Refining a minibinder against an ester cyclase

The target is an ester cyclase from Pseudonocardiaceae: MTGTAHYKRLVLELCRAFNDGKISRIDDYLTPDFADLGVSAGPDWFKSSIQALRRSFKDARWDVLGLVAEGTTIVVRLRFSGVHVGDHLGVAPTRCSVSVEQVHIYEGRDGRLATHYCVRDDLELLDQLGVRPDTTMVGETKPMRKKKVAAAAL

The starting design is a 65-residue minibinder: MKKFKKTLEDVGIEVTIFYDEENKFYYGTVKQSDVLVLSDIKTQSYFVEQPNGKLKEYKLEEILK

Here is the predicted structure of the unmutated complex.
């Protein structure tokens, strides 16, 4: 029957697909109601988010640092790296190289991956871009410009 | 691993928090929203843009209280 090892394999296959750009093949690994960050918008939304990140970061890679599994929950620690060549988190291209950790959490259902959550290291990434927002308190800084809702960039 | 859903009432954002009991570590994610949200792994925190444009820290452990 479908167990923890199966879902671990699916997650590793997804990471390979992110790195190889072979995104179209992951449809068979995801449920039709696949939810990313609590939004059940299906696999196409998830794939668009990956493609957007690959456009913003040249040579984007997600390298597996470690993986922990419990039942149908898979937690994978990744190192995301690339060169900042497109808009990201409201920041125009800087051409800076970045290398940050991310934690990704997948939940499996019926032999496919049904949910994805991503914990990004945004403050470290912004530091590496040379643009760190003031996070010390609500108070005296200029309002940040509003941007499009940040997609769950991987 | 335990999973919790909470809403940050002052900004109306839903968060999902996973607690790894073995390592005593919180993983948190936010539901996609219109406001800027930045995560910080080191502090186990989210920084959420407030109506005034500034960031407010929400520590994952404190959200569950």
């Amino acid at each position: 029957m479908t167990g923890t090892a199966h879902y671990k394999r699916l997650v590793l296959e997804l990471c390979r697909a992110f790195n190889d750009g072979k995104i179209s093949r992951i449809d068979d690994y995801l449920t039709p109601d696949f939810a990313d960050l609590g939004v059940s918008a299906g696999p196409d939304w998830f794939k668009s988010s990956i493609q957007a990140l690959r456009r913003s970061f040249k040579d984007a890679r997600w390298d597996v640092l470690g993986l922990v599994a419990e039942g149908t929950t898979i937690v994978v620690r990744l190192r995301f790296s690339g060169v900042h060549v497109g808009d990201h988190l409201g920041v125009a291209p800087t051409r800076c190289s970045v290398s940050v950790e991310q934690v990704h959490i997948y939940e499996g259902r019926d032999g496919r991956l049904a949910t994805h959550y991503c914990v990004r290291d945004d403050l470290e990434l912004l530091d590496q871009l040379g643009v760190r927002p003031d996070t010390t308190m609500v108070g005296e800084t200029k309002p940040m410009r509003k941007k499009k809702v940040a997609a769950a960039a991987l | 691993m335990k999973k919790f859903k909470k809403t940050l009432e002052d900004v109306g954002i839903e968060v999902t928090i996973f607690y790894d009991e073995e390592n005593k570590f919180y993983y948190g994610t936010v539901k996609q929203s219109d406001v800027l949200v930045l995560s910080d792994i080191k502090t186990q925190s989210y920084f959420v843009e407030q109506p005034n444009g500034k960031l407010k820290e929400y520590k994952l452990e404190e959200i569950l209280k």

All structures and outcomes here come from computation, not from laboratory measurement.

What do K31I, D34I, K54T and L55H do together? The binder's Lys31 touches target Val39, Lys54 lies against target Val138 and Gly139, Leu55 meets target Pro133, and Asp34 has no regular partner. Predicted affinity is lower, so the starting sequence remains the working design. The variant cannot be placed reliably, leaving the cause unclear.

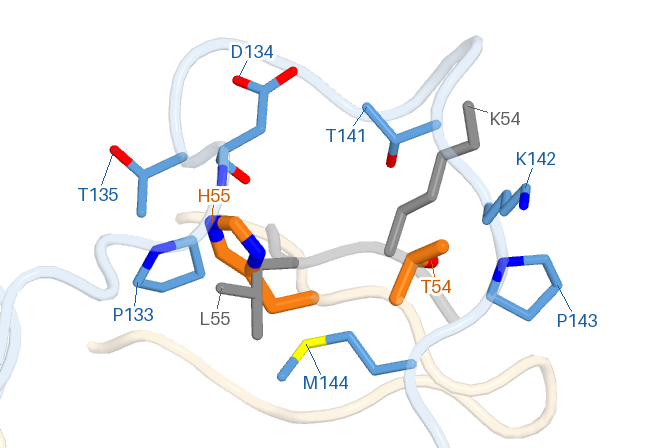
L55H and K54T overlaid on the earlier pose near target Pro133 and Pro143, with old side chains gray, new ones orange and target residues blue. In every panel, a dashed line is a polar contact in that particular model; only those that persist from model to model count as bonds in the text.

How about L38G with D40E, in the binder's fourth strand? Leu38 nestles among target Leu89, Asp122, Leu123 and Leu126, while Asp40 touches target Leu123 near the like-charged Asp121. The calculation disfavors the pair, and no dependable pose emerges. Plausibly, glycine gives up hydrophobic packing while glutamate preserves the repulsion.

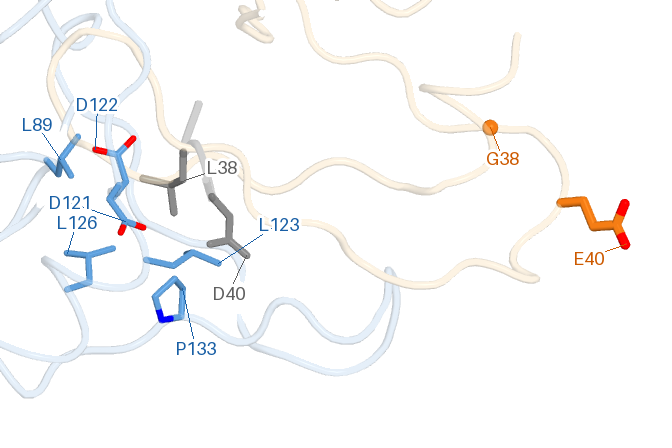
L38G and D40E on the earlier pose, beside target Leu89, Asp121, Leu123 and Leu126.

What follows from Q32N, D34K, S39Y and I41P? Binder Gln32 hydrogen-bonds to target Trp45, Ser39 to target Arg120, Asp122 and Leu123, and Ile41 rests on target Arg120 and Asp121; Asp34 is unengaged. The result is a poorer predicted binder with an uncertain placement. Tyrosine's bulk or proline's missing amide hydrogen could disturb the bonding around Ser39.

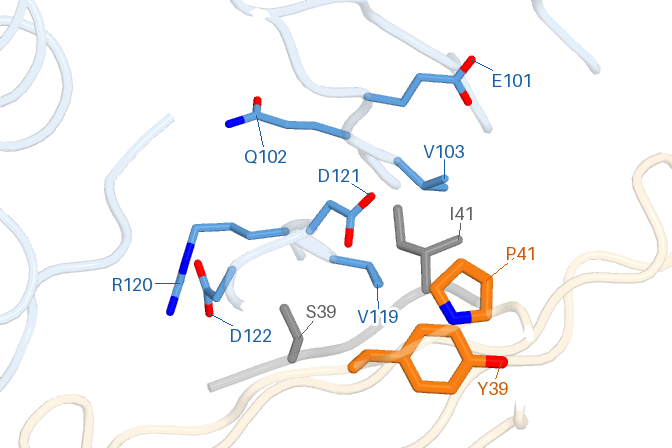
S39Y and I41P on the earlier pose, facing target Val119 through Asp122.

And K31R, S39V, E49R and Q50E? Besides Lys31 and Ser39, these replace binder Glu49, which grazes target Met144, and Gln50, which lacks a stable contact. The set is predicted to be deleterious and yields no trustworthy pose. Valine lacks serine's hydrogen-bonding hydroxyl, though the other substitutions may matter too.

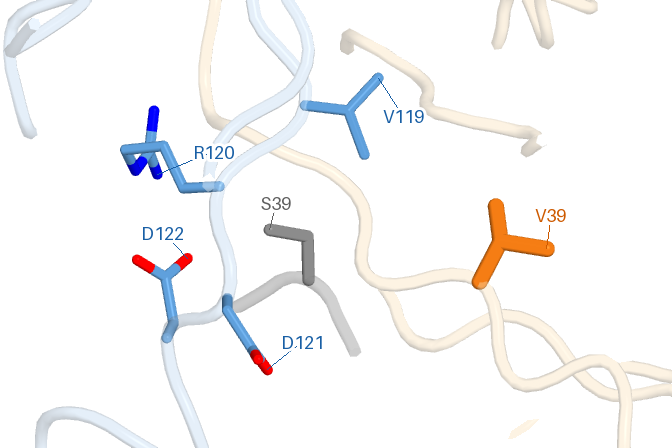
S39V on the earlier pose, near target Arg120 and Asp122.

Does E61K make a difference? Glu61, in the binder's helix, has no lasting contact with the target. The charge reversal is predicted to be roughly neutral and is not kept. Its pose is uncertain, but the result suits a position outside the interface.

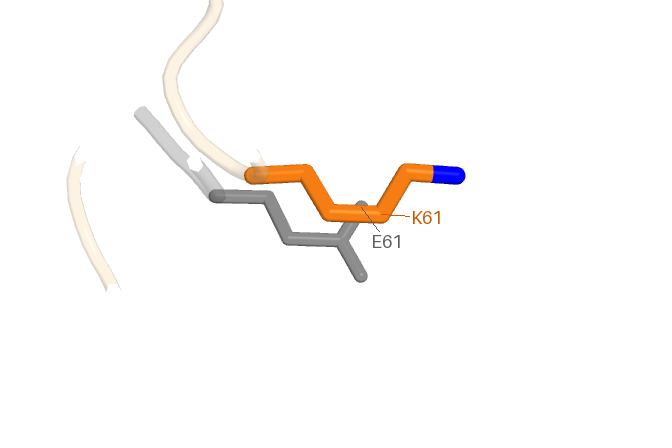
E61K, with no target residue close enough to draw.

What happens with F18P, S33E, G53S and K54A? Binder Phe18 covers target Ile105 and Tyr117, Ser33 brushes target Val149, Gly53 shares a backbone hydrogen bond with target Met144, and Lys54 meets target Val138 and Gly139. Predicted affinity drops. No clear pose is available, but proline may both distort the second strand and forfeit aromatic packing.

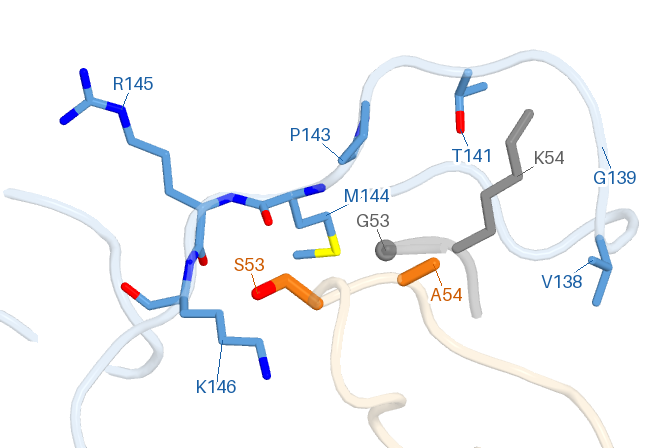
K54A and G53S on the earlier pose, near target Val138, Gly139 and Met144.

What does S39E do alone? The binder's serine bonds to target Asp122 and the backbones of Arg120 and Leu123. Glutamate is disfavored by the calculation. Its placement is unresolved, but a longer, acidic side chain probably fits badly beside target Asp121 and Asp122.

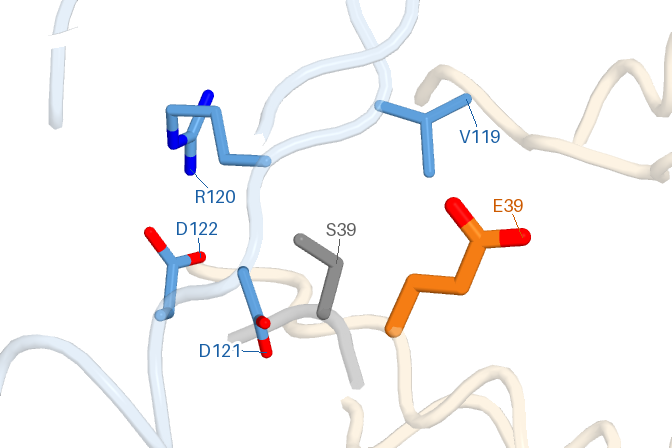
S39E on the earlier pose, alongside target Arg120, Asp121 and Asp122.

How does F47I fare? Phe47, in the binder's fifth strand, leans on target Leu123 and Thr135. Isoleucine makes a poorer predicted binder, without a reliable pose. The shorter, branched side chain may not span the surface that the ring reaches.

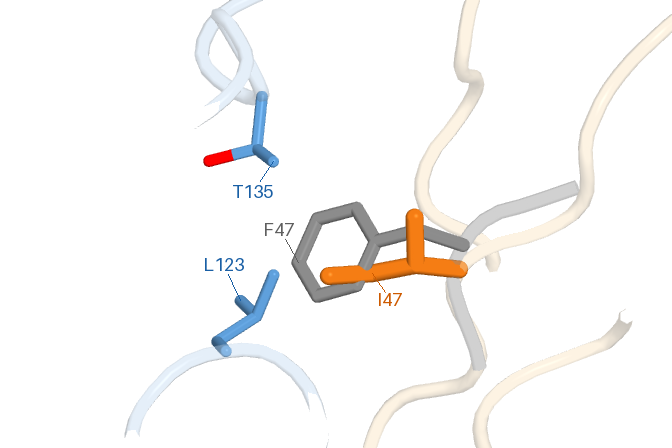
F47I on the earlier pose, near target Leu123 and Thr135.

What about K31E with S39T? Binder Lys31 sits in a loop against target Val39, and Ser39 bonds to the target loop around Asp122. Predicted affinity is much higher, and this becomes the working design.

Thr39 retains hydrogen bonds to target Arg120 and Asp122, while Glu31 only skims target Leu37 and Tyr117. The binder shifts, and its Val30 gains a backbone hydrogen bond with target Cys118 and packing against Arg120. Binder Thr29 and Phe47 lose touch with target Leu37 and Thr135, respectively. Threonine keeps a hydroxyl and favors extended backbones, which may help, but neither substitution can take sole credit.

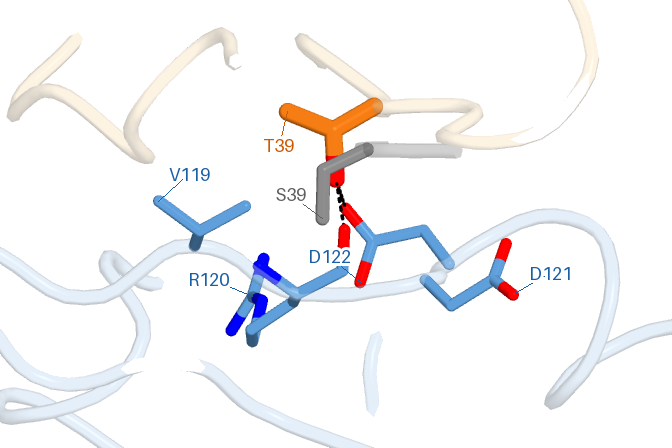
S39T beside target Val119, Arg120, Asp121 and Asp122.

What is the effect of F18H? The binder's phenyl ring lies on target Ile105 and Tyr117. The calculation strongly disfavors histidine and finds no convincing pose. A smaller, more polar ring probably suits this hydrophobic patch poorly.

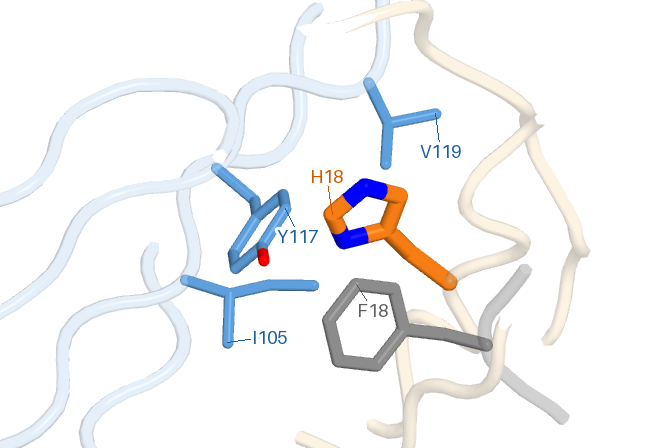
F18H on the earlier pose, near target Ile105, Tyr117 and Val119.

How do F18Y, E31M, I41V and K54W combine? Along with Phe18 and the lightly engaged Glu31, they replace binder Ile41, now against target Val119 through Asp121, and Lys54, which grazes target Met137 and Val138. Predicted affinity falls sharply. With no secure pose, contacts cannot identify the cause.

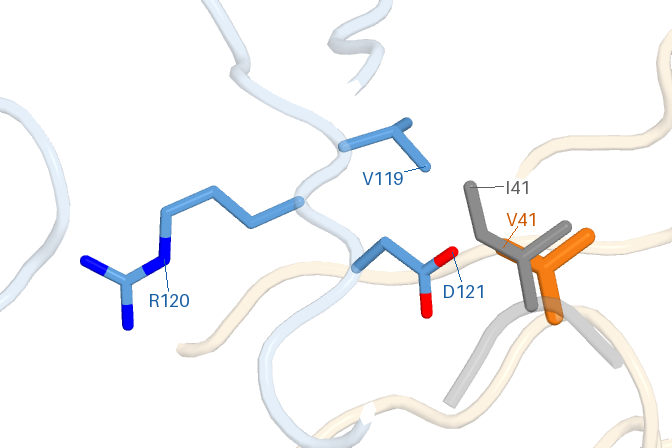
I41V on the earlier pose, by target Val119, Arg120 and Asp121.

What does D40S change? Binder Asp40 touches target Leu123 and holds its negative charge near target Asp121. The substitution is predicted to be beneficial and joins the working design. Ser40 still meets Leu123, while binder Val30 adds packing with target Cys118, and Leu36 with target Lys147. Relief of charge repulsion is the likely reason.

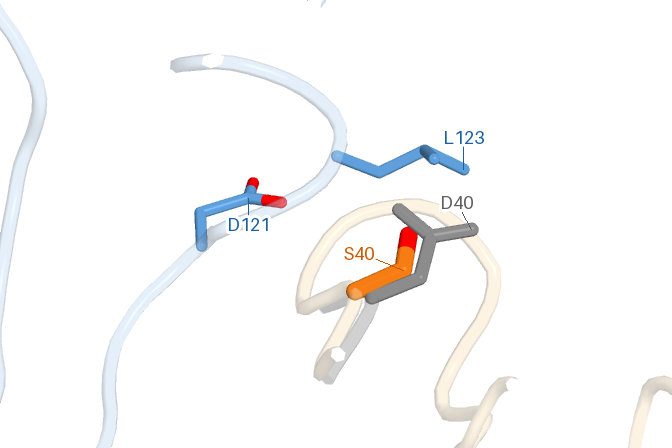
D40S next to target Asp121 and Leu123.

Does I41L matter? Binder Ile41 lies along target Val119, Arg120 and Asp121, with its backbone hydrogen-bonded to Asp121. Predicted affinity is essentially unchanged, so isoleucine stays. Leucine packs only against Asp121, and binder Leu36 leaves target Lys147. The backbone bond survives, perhaps explaining the tolerance.

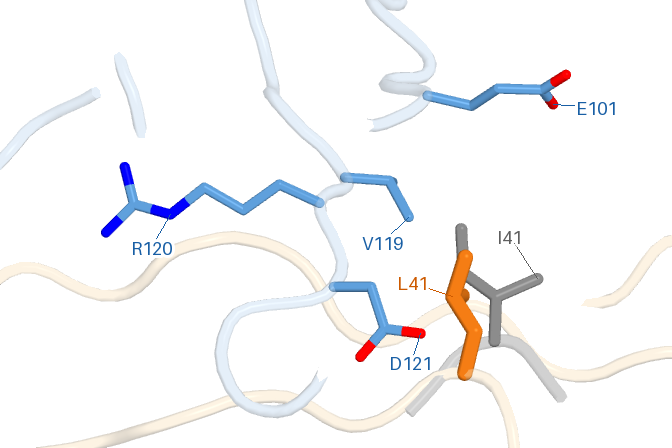
I41L among target Glu101, Val119, Arg120 and Asp121.

What about F18Y by itself? Binder Phe18 still contacts target Ile105 and Tyr117. This is a far poorer predicted binder. Tyr18 keeps only Ile105, and although binder Tyr27 gains target Val103, Val30 loses target Leu37 and Cys118, backbone bond included. As with histidine, added polarity appears unwelcome here.

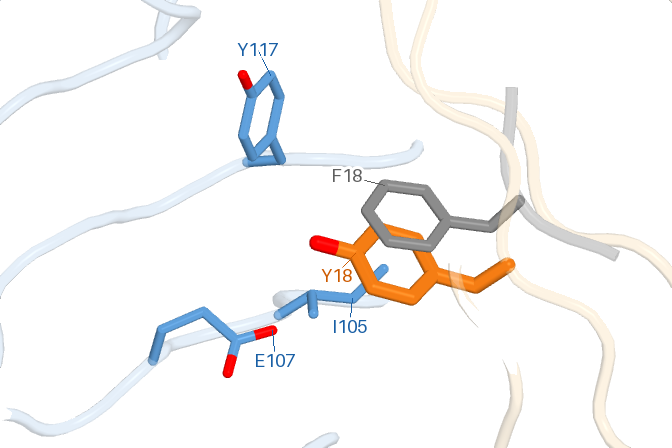
F18Y near target Ile105, Glu107 and Tyr117.

Where do L36R, T39K, I41W and N52Q lead? Binder Leu36 touches target Lys147, Thr39 and Ile41 hold the target loop around Asp121, and Asn52 brushes target Met137. The combination is disfavored by the calculation.

Arg36 bonds to the backbone of target Leu89, Lys39 forms a salt bridge with target Asp122, and Trp41 extends to target Glu101 through Val103. However, Lys39 also approaches the target's positive Arg120, the pose moves, and binder Val30 releases target Leu37 and Cys118. Those costs may outweigh the new contacts.

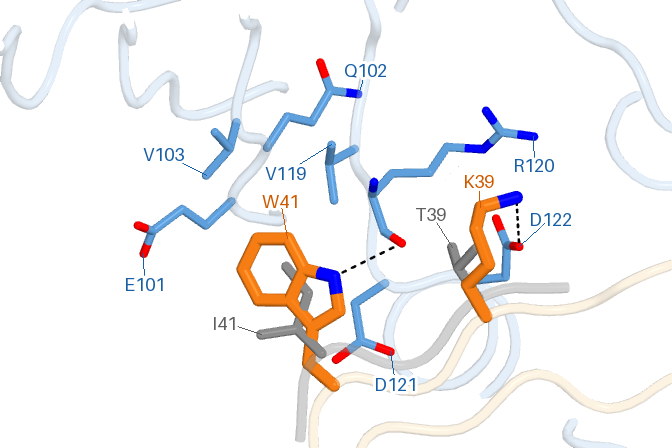
I41W and T39K with target Glu101, Val103, Arg120 and Asp122.

What does S33P do? Ser33, in a binder loop, now has no consistent target partner. Proline is predicted to be strongly deleterious. It finds no partner either, but the binder shifts: Tyr27 reaches target Val103 and Glu31 bonds to target Tyr117, while Val30 loses target Leu37 and Cys118. Proline's restricted backbone may reshape the loop carrying Val30.

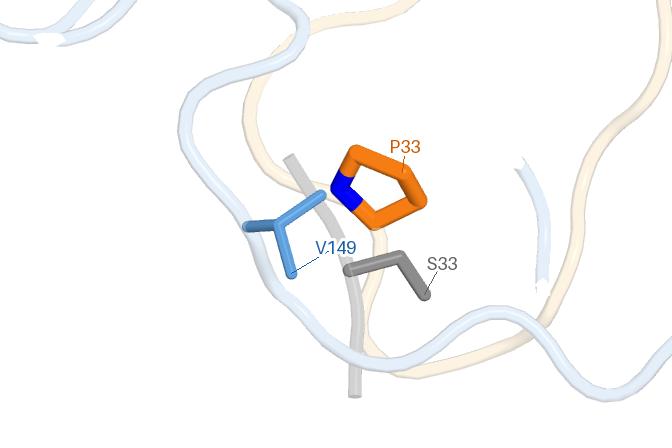
S33P with target Val149.

How do K3V, K5L, V30Y and L36E perform? Binder Lys3 and Lys5 graze target Tyr117, Val30 contacts target Leu37, Cys118 and Arg120, and Leu36 meets target Lys147. Predicted affinity is far lower, with no credible pose. Tyrosine may be too large for valine's site, although its effect is not isolated.

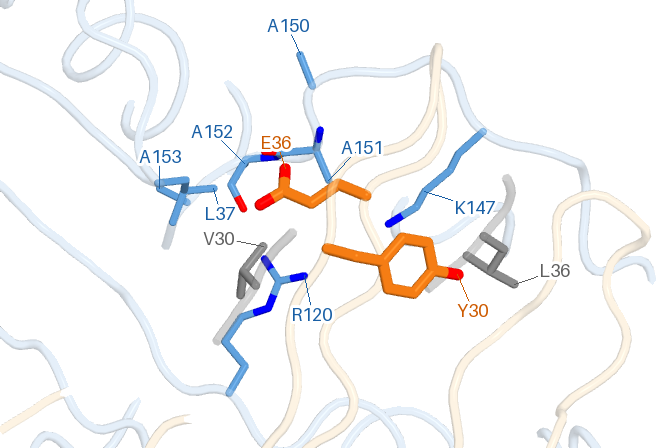
V30Y and L36E on the earlier pose, near target Leu37, Arg120 and Lys147.

What comes of K5R, T29A, L36A and P51D? Binder Lys5 grazes target Tyr117, Thr29 packs against it, Leu36 touches target Lys147, and Pro51 has no regular partner. The calculation favors the set, which enters the working design.

Ala29 still meets Tyr117, Asp51 skims target Pro143 and Met144, and Arg5 and Ala36 are unengaged. Binder Tyr27 gains target Val103, while Leu38 loses target Leu89 and Leu126. These mixed changes do not clearly explain the improvement.

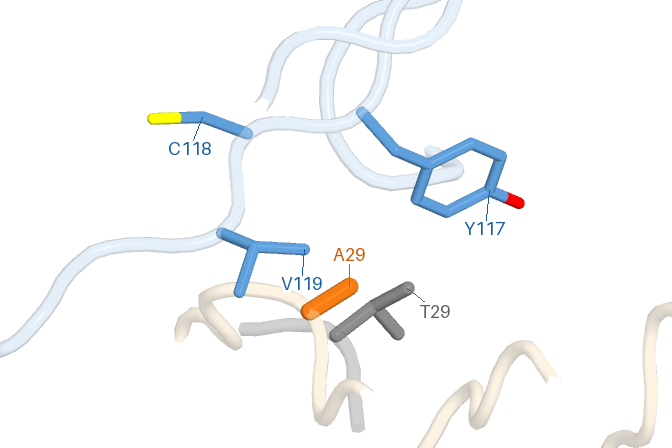
T29A beside target Tyr117, Cys118 and Val119.

The best design overall, a far better predicted binder than the start, carries K5R, T29A, K31E, L36A, S39T, D40S and P51D: MKKFRKTLEDVGIEVTIFYDEENKFYYGAVEQSDVAVLTSIKTQSYFVEQDNGKLKEYKLEEILK

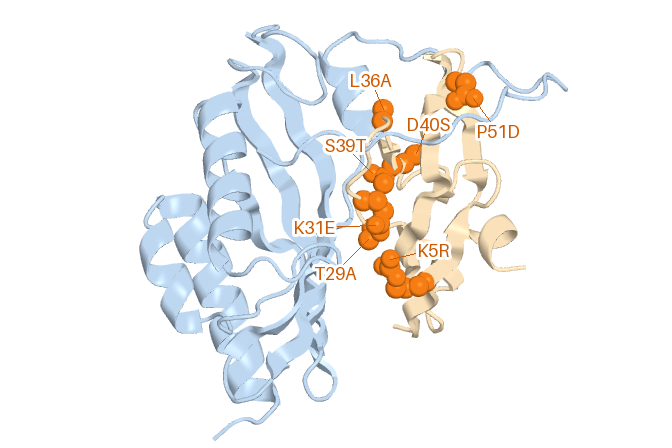
The final complex, with the target pale blue, the binder pale orange and side chains that differ from the start as orange spheres.

The predictions favor a binder that hydrogen-bonds along the target's Arg120 to Leu123 loop. That suggests a small hydroxyl side chain at binder position 39, an uncharged serine at 40, and isoleucine or leucine at 41. Around these, the models favor hydrophobic packing: binder Phe18 on target Ile105 and Tyr117, Leu38 on target Leu123, and Phe47 on target Leu123 and Thr135.

Binder Val30 and its backbone bond to target Cys118 also appear worth protecting, since predicted affinity falls wherever a modelled pose loses that bond, even when other contacts form. The calculations argue against polar rings at binder position 18, proline at 33 and acidic residues at 39 or 40, and, more tentatively, against bulky side chains at 30 or 39.